The target was a GST N-terminal domain-containing protein from Alphaproteobacteria. Its site comprised a glutamate-rich helix, neighbouring strands with both nonpolar and charged side chains, and the surrounding loops.

Target sequence: MTETPFAPVLFLKAGCPFCMKVRLFLLEAGQLDGVVLREFAPGTEEETEIRGLLGPVVETVTFPAAELTPGSFTTESDAIVAHFAARAGVEPAALPTYQSYLNGVFKNLGALYRENMDLKKRLPPA

Starting binder, an antibody Fv: VH: QVQLVQSGAEVKKPGASVKVSCKAFGYIFIKYIIHWVRQAPGQGLEWVGWIIPYSGVTNYAQKFQGRVTMTRDTSISTAYMELSRLRSDDTAVYYCARLDYRTGAFDIWGQGTMVTVSS VL: DIQMTQSPSSVSASVGDRVTIACRASESIDKELNWYQQRPGKAPQLLIYAASSLASGVPSRFSGSGSGTDFTLTINSLQPEDFATYYCQQSKSRRWTFGGGTKLEIK

Folding the sequences together gives this model.
Amino acid sequence: MTETPFAPVLFLKAGCPFCMKVRLFLLEAGQLDGVVLREFAPGTEEETEIRGLLGPVVETVTFPAAELTPGSFTTESDAIVAHFAARAGVEPAALPTYQSYLNGVFKNLGALYRENMDLKKRLPPA
Amino acid sequence: QVQLVQSGAEVKKPGASVKVSCKAFGYIFIKYIIHWVRQAPGQGLEWVGWIIPYSGVTNYAQKFQGRVTMTRDTSISTAYMELSRLRSDDTAVYYCARLDYRTGAFDIWGQGTMVTVSS
Amino acid sequence: DIQMTQSPSSVSASVGDRVTIACRASESIDKELNWYQQRPGKAPQLLIYAASSLASGVPSRFSGSGSGTDFTLTINSLQPEDFATYYCQQSKSRRWTFGGGTKLEIK
Repeated sequence: MTETPFAPVLFLKAGCPFCMKVRLFLLEAGQLDGVVLREFAPGTEEETEIRGLLGPVVETVTFPAAELTPGSFTTESDAIVAHFAARAGVEPAALPTYQSYLNGVFKNLGALYRENMDLKKRLPPA
Repeated sequence: QVQLVQSGAEVKKPGASVKVSCKAFGYIFIKYIIHWVRQAPGQGLEWVGWIIPYSGVTNYAQKFQGRVTMTRDTSISTAYMELSRLRSDDTAVYYCARLDYRTGAFDIWGQGTMVTVSS
Repeated sequence: DIQMTQSPSSVSASVGDRVTIACRASESIDKELNWYQQRPGKAPQLLIYAASSLASGVPSRFSGSGSGTDFTLTINSLQPEDFATYYCQQSKSRRWTFGGGTKLEIK
């Protein structure tokens, strides 16, 4: 017999702002200790393994990803946050550190990323 | 009822190849990575490599790179490990094991396949 | 590669005894340490994952502890079926490595 009690599994990509969004929420909501974290750095064998695990269970492999209940996988960061917010009885909008991240670093990184992509499109081909 | 069933024992001469099979029962084969681990007589456990059944992507321990090939047939839920250019120190029991991605541990093991390489 | 060192290599004990087996990693593996039991002539079986979590169906007389580089497996009140070889294994790296094993023998 090899059955284990289920804990939600969270798949995180290092350097991903959406992955940090989920992690920060879980920490501030007191939910982080109740999940299994599978983190990877881009370009590693760990990334290959995790993408191989998710490939058969999600339509598009993106991060963050989570197995929230046995066999039920979600790849939307807001859906993941909503699941744990409901479980903790916590309103995400009321969490000051989480909101500070969303309205500060997260928002600014998104804007810089978009600007970078627009600038790259304007560069002549090599 | 979840189990991995391996092919029977093999006796080989140095320089030959061996192909061991590992058939999965009672779970969805493509959802779990299969690892191969060997154990020489009276010795500890040694990791050989893994295969992702969904994609066929493999990763081998450096010691075996160039001599081992791992494959699978998803239609019959079976993984294979082939080891070529056998040497006497390849004599071992070869296990397949399922990686539980939730725990990072090998939760299901095959019964083992003894491969004996004798001159 | 992360080297895993087990001690002792063997231990003799009696039914009812308490036994502690040590495992040390050459670098921090946080809590990513698993323990397996291998009875003679059998495949290994998972006992403990994540340093201290019991696998399903494992008796509560087994316990694990540790973090970083130093880990222990403790068996309280040994039973006849506990005489086996025990292996630790790190799951931190993608190059899974095992300890050398500890053989637990009947005194």

Binder residues carry the prefix H: for the heavy chain or L: for the light chain, and target residues carry none. Numbering is sequential along each chain. All structures and all effects on binding were inferred by computation, and none was measured.

In the starting model, CDR-H1 and CDR-H2 lay along the target from Glu45 to Val57, CDR-H3 reached Val9, Phe11 and Glu67 on the strands, and CDR-L3 met Glu46 and Glu49 on the helix. Each candidate was made from, and compared with, the best design so far, called the template.

For the H:Y54M variant, the predicted affinity declined. In CDR-H2, H:Tyr54 had rested against Gly55 and Pro56, whereas the methionine candidate could not be placed reliably on the target. A flat ring suits the exposed backbone of a glycine and the face of a proline, and a flexible chain probably covered them less well.

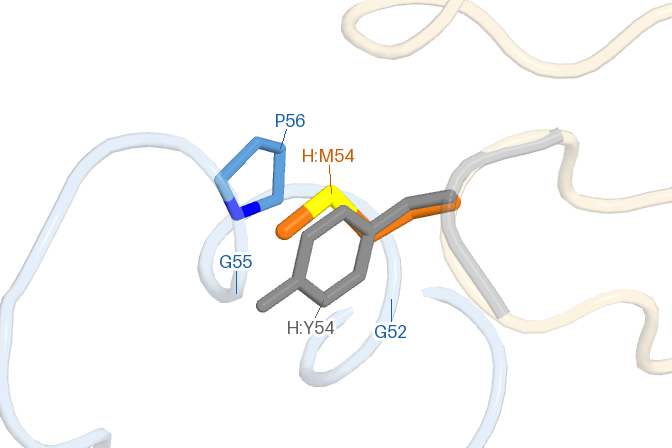
H:Y54M laid onto the template's pose near Gly52, Gly55 and Pro56, with the old side chain in gray, the new one in orange and target residues in blue. Only one of the repeated predictions is pictured each time, with dashes for its possible hydrogen bonds; the discussion ignores those that don't recur across predictions.

When H:I30P was made in CDR-H1, predicted binding to the target went down. H:Ile30 had leaned on Pro56, and the model offered no dependable arrangement for its successor. Proline restricts the backbone and lacks an amide hydrogen, so the cost may have come from a changed loop shape as well as from the smaller nonpolar surface.

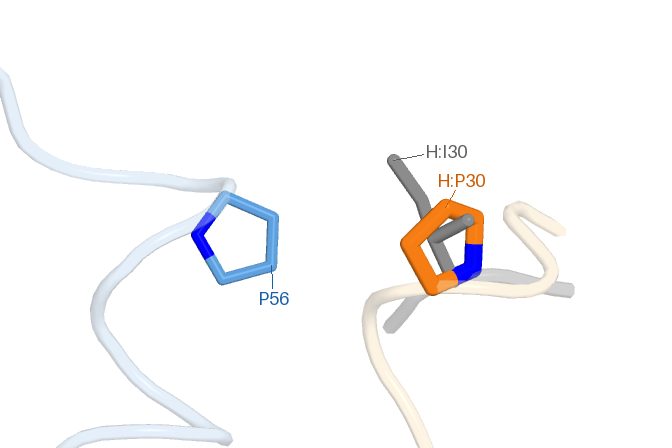
H:I30P beside target Pro56.

H:R102H probably left the binder holding the target less tightly. In CDR-H3, H:Arg102 had lain against Phe6 and Val9 while forming a salt bridge with Glu67. With histidine, the modelled complex was uncertain. Being shorter and mostly uncharged at neutral pH, histidine was presumably unable to span the nonpolar patch and pair with the carboxylate.

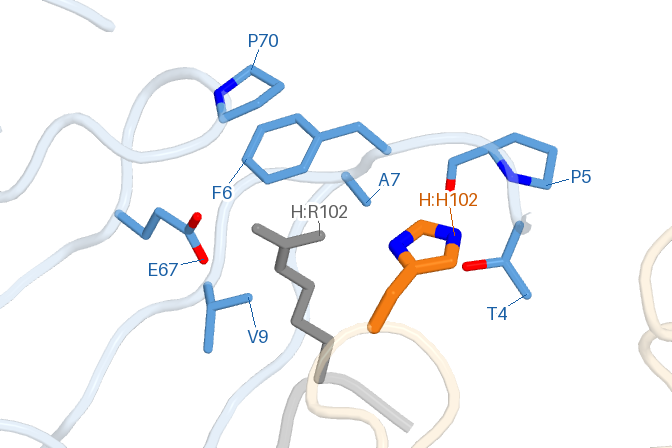
H:R102H laid onto the template's pose near Phe6, Val9 and Glu67.

The effect of H:I33N was to lower the predicted affinity. H:Ile33, in CDR-H1, had fitted against Glu49 and Leu53 on the helix, but no trustworthy contacts emerged for asparagine. The two side chains are of broadly similar size, which suggested that a polar amide was a poor partner for the leucine.

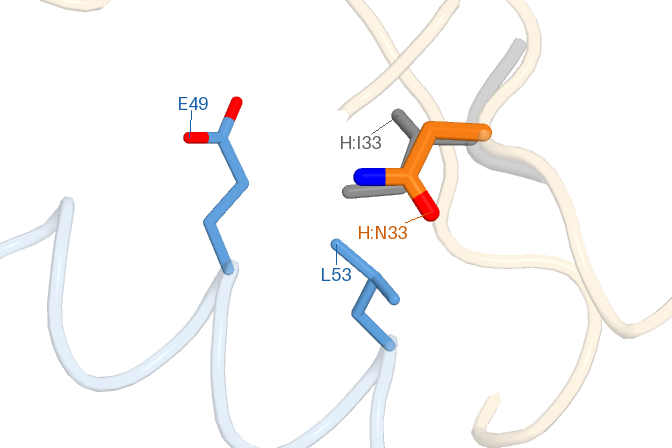
H:I33N beside target Glu49 and Leu53.

With L:K92R, predicted binding weakened, and the starting design remained the template. L:Lys92, in CDR-L3, had made no lasting contact with the target, and the candidate had no well-defined binding position. The replacement preserved the positive charge, and the contacts did not explain the result.

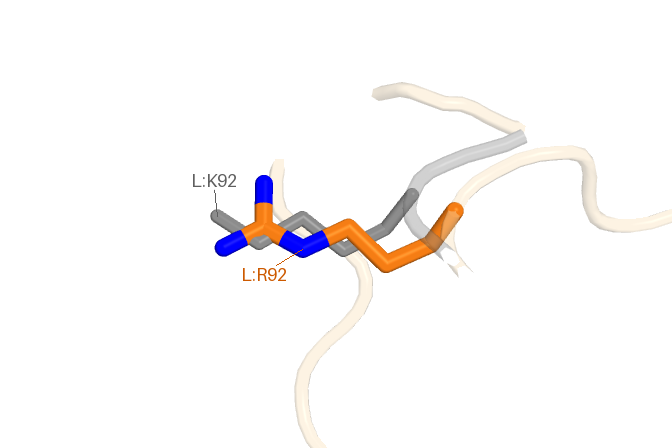
L:K92R, with no target residue near enough to be drawn.

For the L:R94S variant, the predicted affinity improved. In CDR-L3, L:Arg94 had touched Glu46 and formed a salt bridge with Glu49. Serine sat against Glu45 and Glu46, hydrogen-bonded to Glu49, and used its backbone to hydrogen-bond to Glu46. Next door, L:Arg95 came into contact with Glu45. The small side chain apparently let the loop settle closer to the helix, which outweighed the lost salt bridge. This candidate became the template.

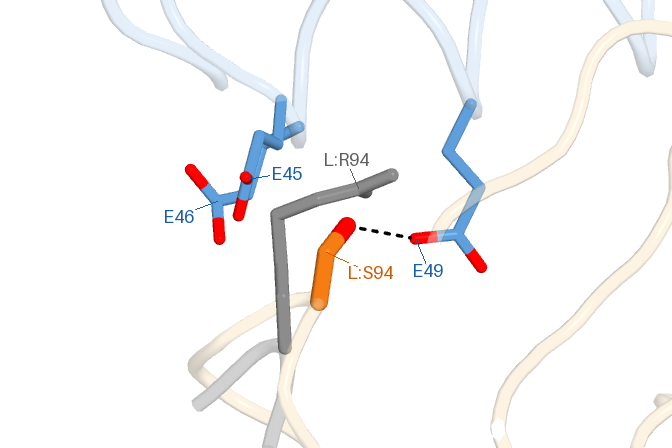
L:R94S beside target Glu45, Glu46 and Glu49.

When H:K31F was made in this new template, computed binding fell steeply. H:Lys31, in CDR-H1, had rested on Val57, and the phenylalanine candidate found no convincing position. Although a nonpolar ring might seem a good match for valine, its rigid bulk may have fitted badly, or the lysine's charge may have been useful near an acidic site.

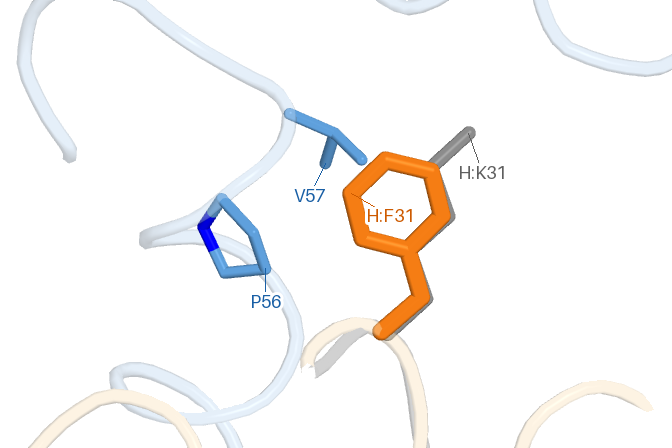
H:K31F laid onto the template's pose near Pro56 and Val57.

H:Y101A was predicted to leave the binder attached far less tightly. In the template, H:Tyr101 of CDR-H3 nestled among Phe11, Leu53, Glu67 and Phe73, hydrogen-bonding to Glu67 and, through its backbone, to Arg38. Alanine gave no reliable complex. A methyl group presumably left empty the space between helix and strands that the ring had filled.

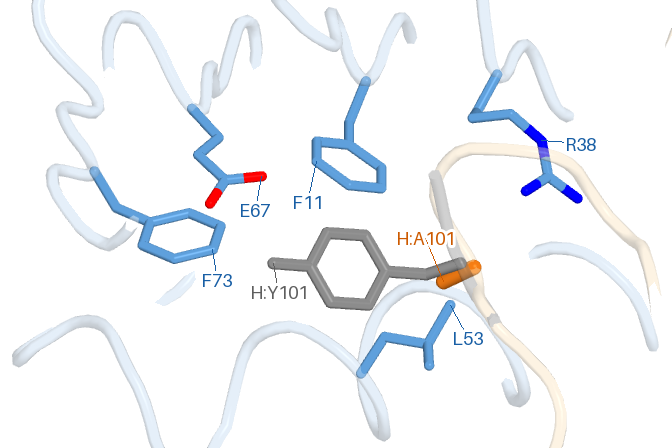
H:Y101A laid onto the template's pose among Phe11, Arg38, Leu53, Glu67 and Phe73.

What H:Y101P did at the same position was to lower the predicted affinity sharply. Again the binder could not be placed with confidence. Proline removed both the aromatic ring and the hydroxyl, and its constrained backbone may also have disturbed the main-chain hydrogen bond to Arg38.

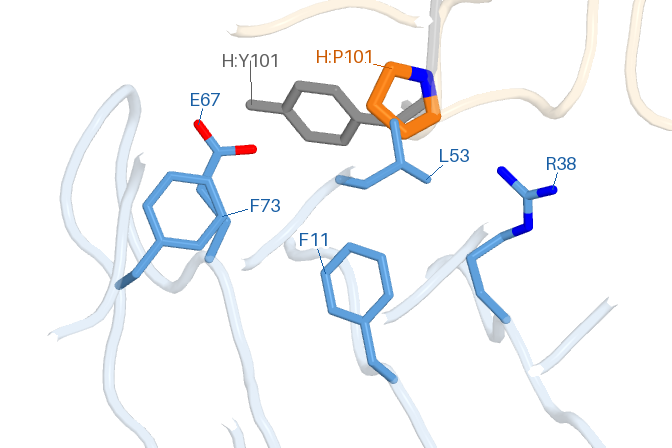
H:Y101P laid onto the template's pose among Phe11, Arg38, Leu53, Glu67 and Phe73.

With H:R102A, modelled binding weakened greatly, and no dependable complex was obtained. Alanine had neither the length to cover Phe6 and Val9 nor a charge to offer Glu67. Together with the histidine result, this suggested a need for a long, positive side chain, although neither candidate separated reach from charge.

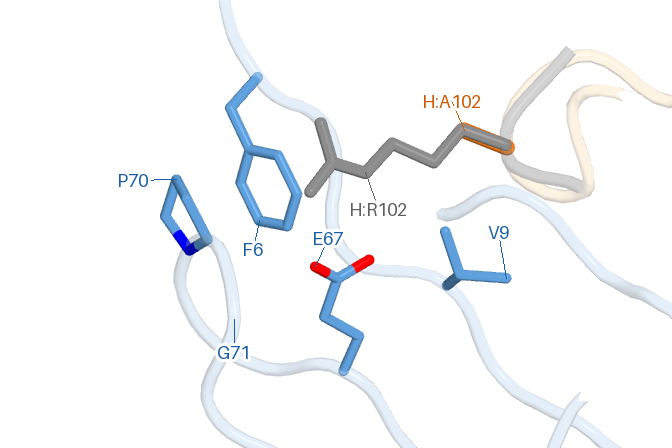
H:R102A laid onto the template's pose near Phe6, Val9 and Glu67.

For the L:Y49K variant, the predicted affinity held about steady. The framework residue L:Tyr49 had only grazed Thr4, and lysine made no persistent contact. Elsewhere, the hydrogen bond from H:Asn59 to Glu45 disappeared. Neither interaction seemed to contribute much, but the replacement brought no advantage and was not carried forward.

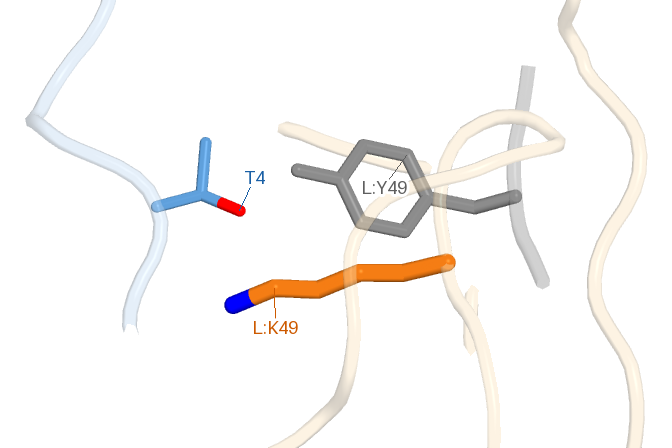
L:Y49K beside target Thr4.

When H:L99Y was made in CDR-H3, predicted binding went up. H:Leu99 had scarcely reached Glu49, whereas tyrosine lay against Leu53. Nearby, H:Tyr101 exchanged its contact with Phe73 for one with Val9, and H:Ile52 lost touch with Thr48. The larger ring probably filled the space beside the helix better, though the accompanying shifts may also have mattered. This candidate, which retained L:R94S, became the template.

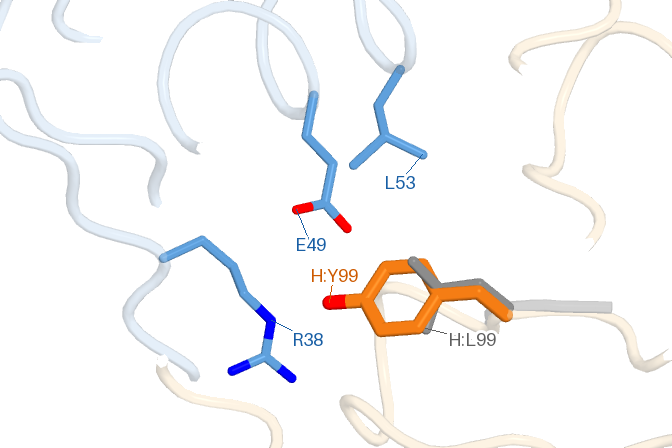
H:L99Y near target Arg38, Glu49 and Leu53.

H:Y54I left the binder with a much looser predicted hold on the target. In this template, H:Tyr54 covered Gly55 and Pro56 and hydrogen-bonded to the Gly55 backbone. Isoleucine kept only the contact with Pro56. As with methionine, nonpolar character alone seemed insufficient, pointing to a role for the flat ring, its hydroxyl or both.

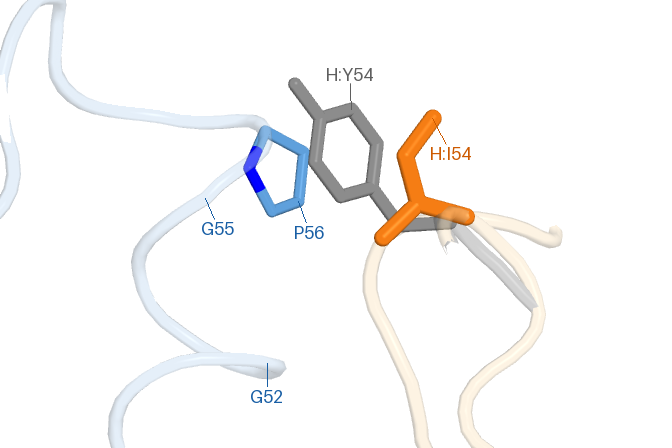
H:Y54I beside target Gly52, Gly55 and Pro56.

The consequence of H:G104E was a large drop in computed affinity. H:Gly104, in CDR-H3, had just brushed Arg38. Glutamate might have been expected to pair with that arginine, but the model settled on no clear binding position. There may have been no room for a side chain, or the loop may have needed a backbone conformation that only glycine adopts easily.

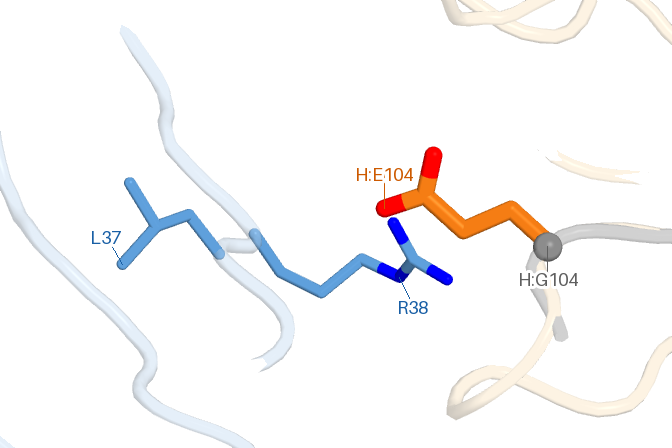
H:G104E laid onto the template's pose near Leu37 and Arg38.

With H:Y101E, predicted binding weakened severely. The tyrosine had been surrounded by Val9, Phe11, Leu53 and Glu67, and the glutamate candidate yielded no credible arrangement. In the same position, a carboxylate would have been partly buried among nonpolar groups and close to the like charge of Glu67, probably adding to the cost of losing the ring.

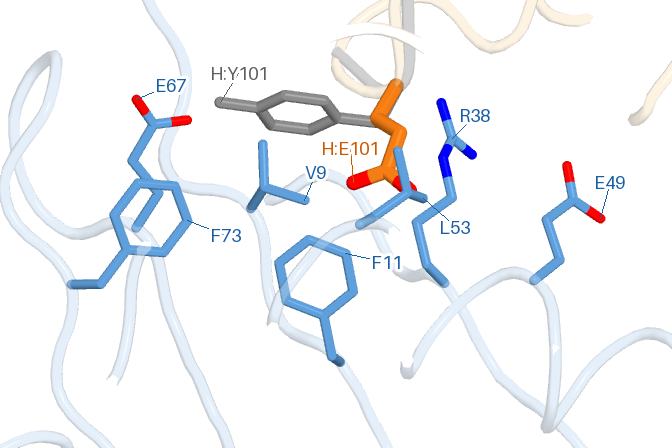
H:Y101E laid onto the template's pose among Val9, Phe11, Arg38, Leu53 and Glu67.

For the L:W96R variant, the predicted affinity improved greatly. In CDR-L3, L:Trp96 had made only glancing contact with Glu49, whereas arginine formed a salt bridge with it. L:Ser94 gained a further hydrogen bond to Glu46 while losing contact with Glu45, and H:Tyr99 no longer rested on Leu53. The new charge pair was the likely source of the gain, since it gave Glu49 a positive partner while serine stayed at L:94. This candidate became the template.

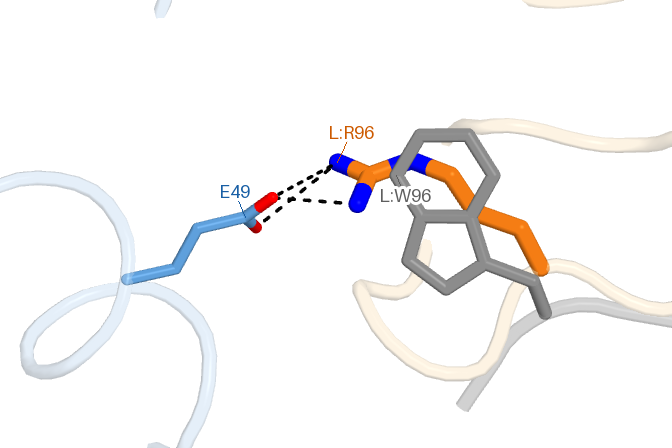
L:W96R beside target Glu49.

When H:Y101L was made in that template, predicted binding went down markedly. Leucine still met Phe11 and Leu53 and also reached Phe73, but it gave up tyrosine's contact with Val9 and its hydrogen bonds to Glu67 and Arg38. Elsewhere, H:Lys31 came against Pro56, H:Tyr99 against Leu53 and L:Ser53 against Thr4, while hydrogen bonds were lost from H:Tyr54 to Gly55, L:Ser56 to Thr2 and L:Ser94 to Glu46. The added packing apparently could not make up for the missing polar interactions, and the template was kept.

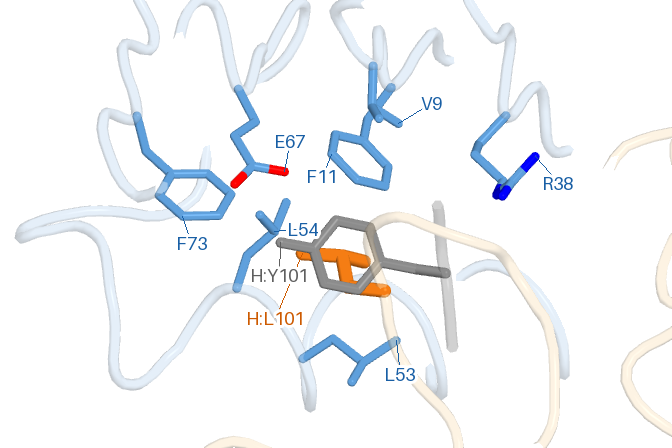
H:Y101L among target Val9, Phe11, Arg38, Leu53, Glu67 and Phe73.

The best design overall was therefore H:L99Y/L:R94S/L:W96R. It was predicted to bind far better than the starting design, and its interface was modelled with confidence.

Final sequence: VH: QVQLVQSGAEVKKPGASVKVSCKAFGYIFIKYIIHWVRQAPGQGLEWVGWIIPYSGVTNYAQKFQGRVTMTRDTSISTAYMELSRLRSDDTAVYYCARYDYRTGAFDIWGQGTMVTVSS VL: DIQMTQSPSSVSASVGDRVTIACRASESIDKELNWYQQRPGKAPQLLIYAASSLASGVPSRFSGSGSGTDFTLTINSLQPEDFATYYCQQSKSSRRTFGGGTKLEIK

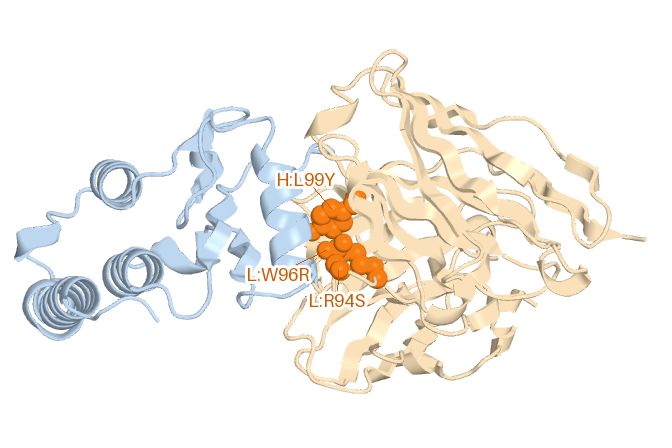
The whole final complex, with the target in pale blue, the binder in pale orange and the side chains that differ from the start as orange spheres.

The predictions favored a binder anchored on the target's strands by CDR-H3 side chains that combined packing with a polar tip. At H:101 this meant tyrosine, which lay among Val9, Phe11 and Leu53 and hydrogen-bonded to Glu67. Alanine, proline, glutamate and leucine all fell far short. At H:102 it meant arginine, which crossed Phe6 and Val9 to pair with Glu67. In the final model, the backbones of both residues also hydrogen-bonded to Arg38. Tyrosine was preferred to leucine at H:99, although its contact with Leu53 did not persist in the final design.

Along the acidic helix, the predictions favored a small hydrogen-bonding serine at L:94 and an arginine at L:96 facing Glu49, with L:Arg95 pairing with Glu45. The placement of positive charge thus appeared to matter more than its amount. Toward the end of the helix and the following loop, they favored keeping nonpolar isoleucines at H:33 and H:30, against Leu53 and Pro56 respectively, and tyrosine at H:54 over Gly55 and Pro56.

The changes to avoid, by the same predictions, were shortening the anchors at H:101 and H:102, trading the tyrosines at H:54 and H:101 for aliphatic side chains, and putting proline at H:30, phenylalanine at H:31 or glutamate in place of H:Gly104. Lysine was also preferred to arginine at L:92, so even a conservative replacement without a steady target contact could not be assumed harmless.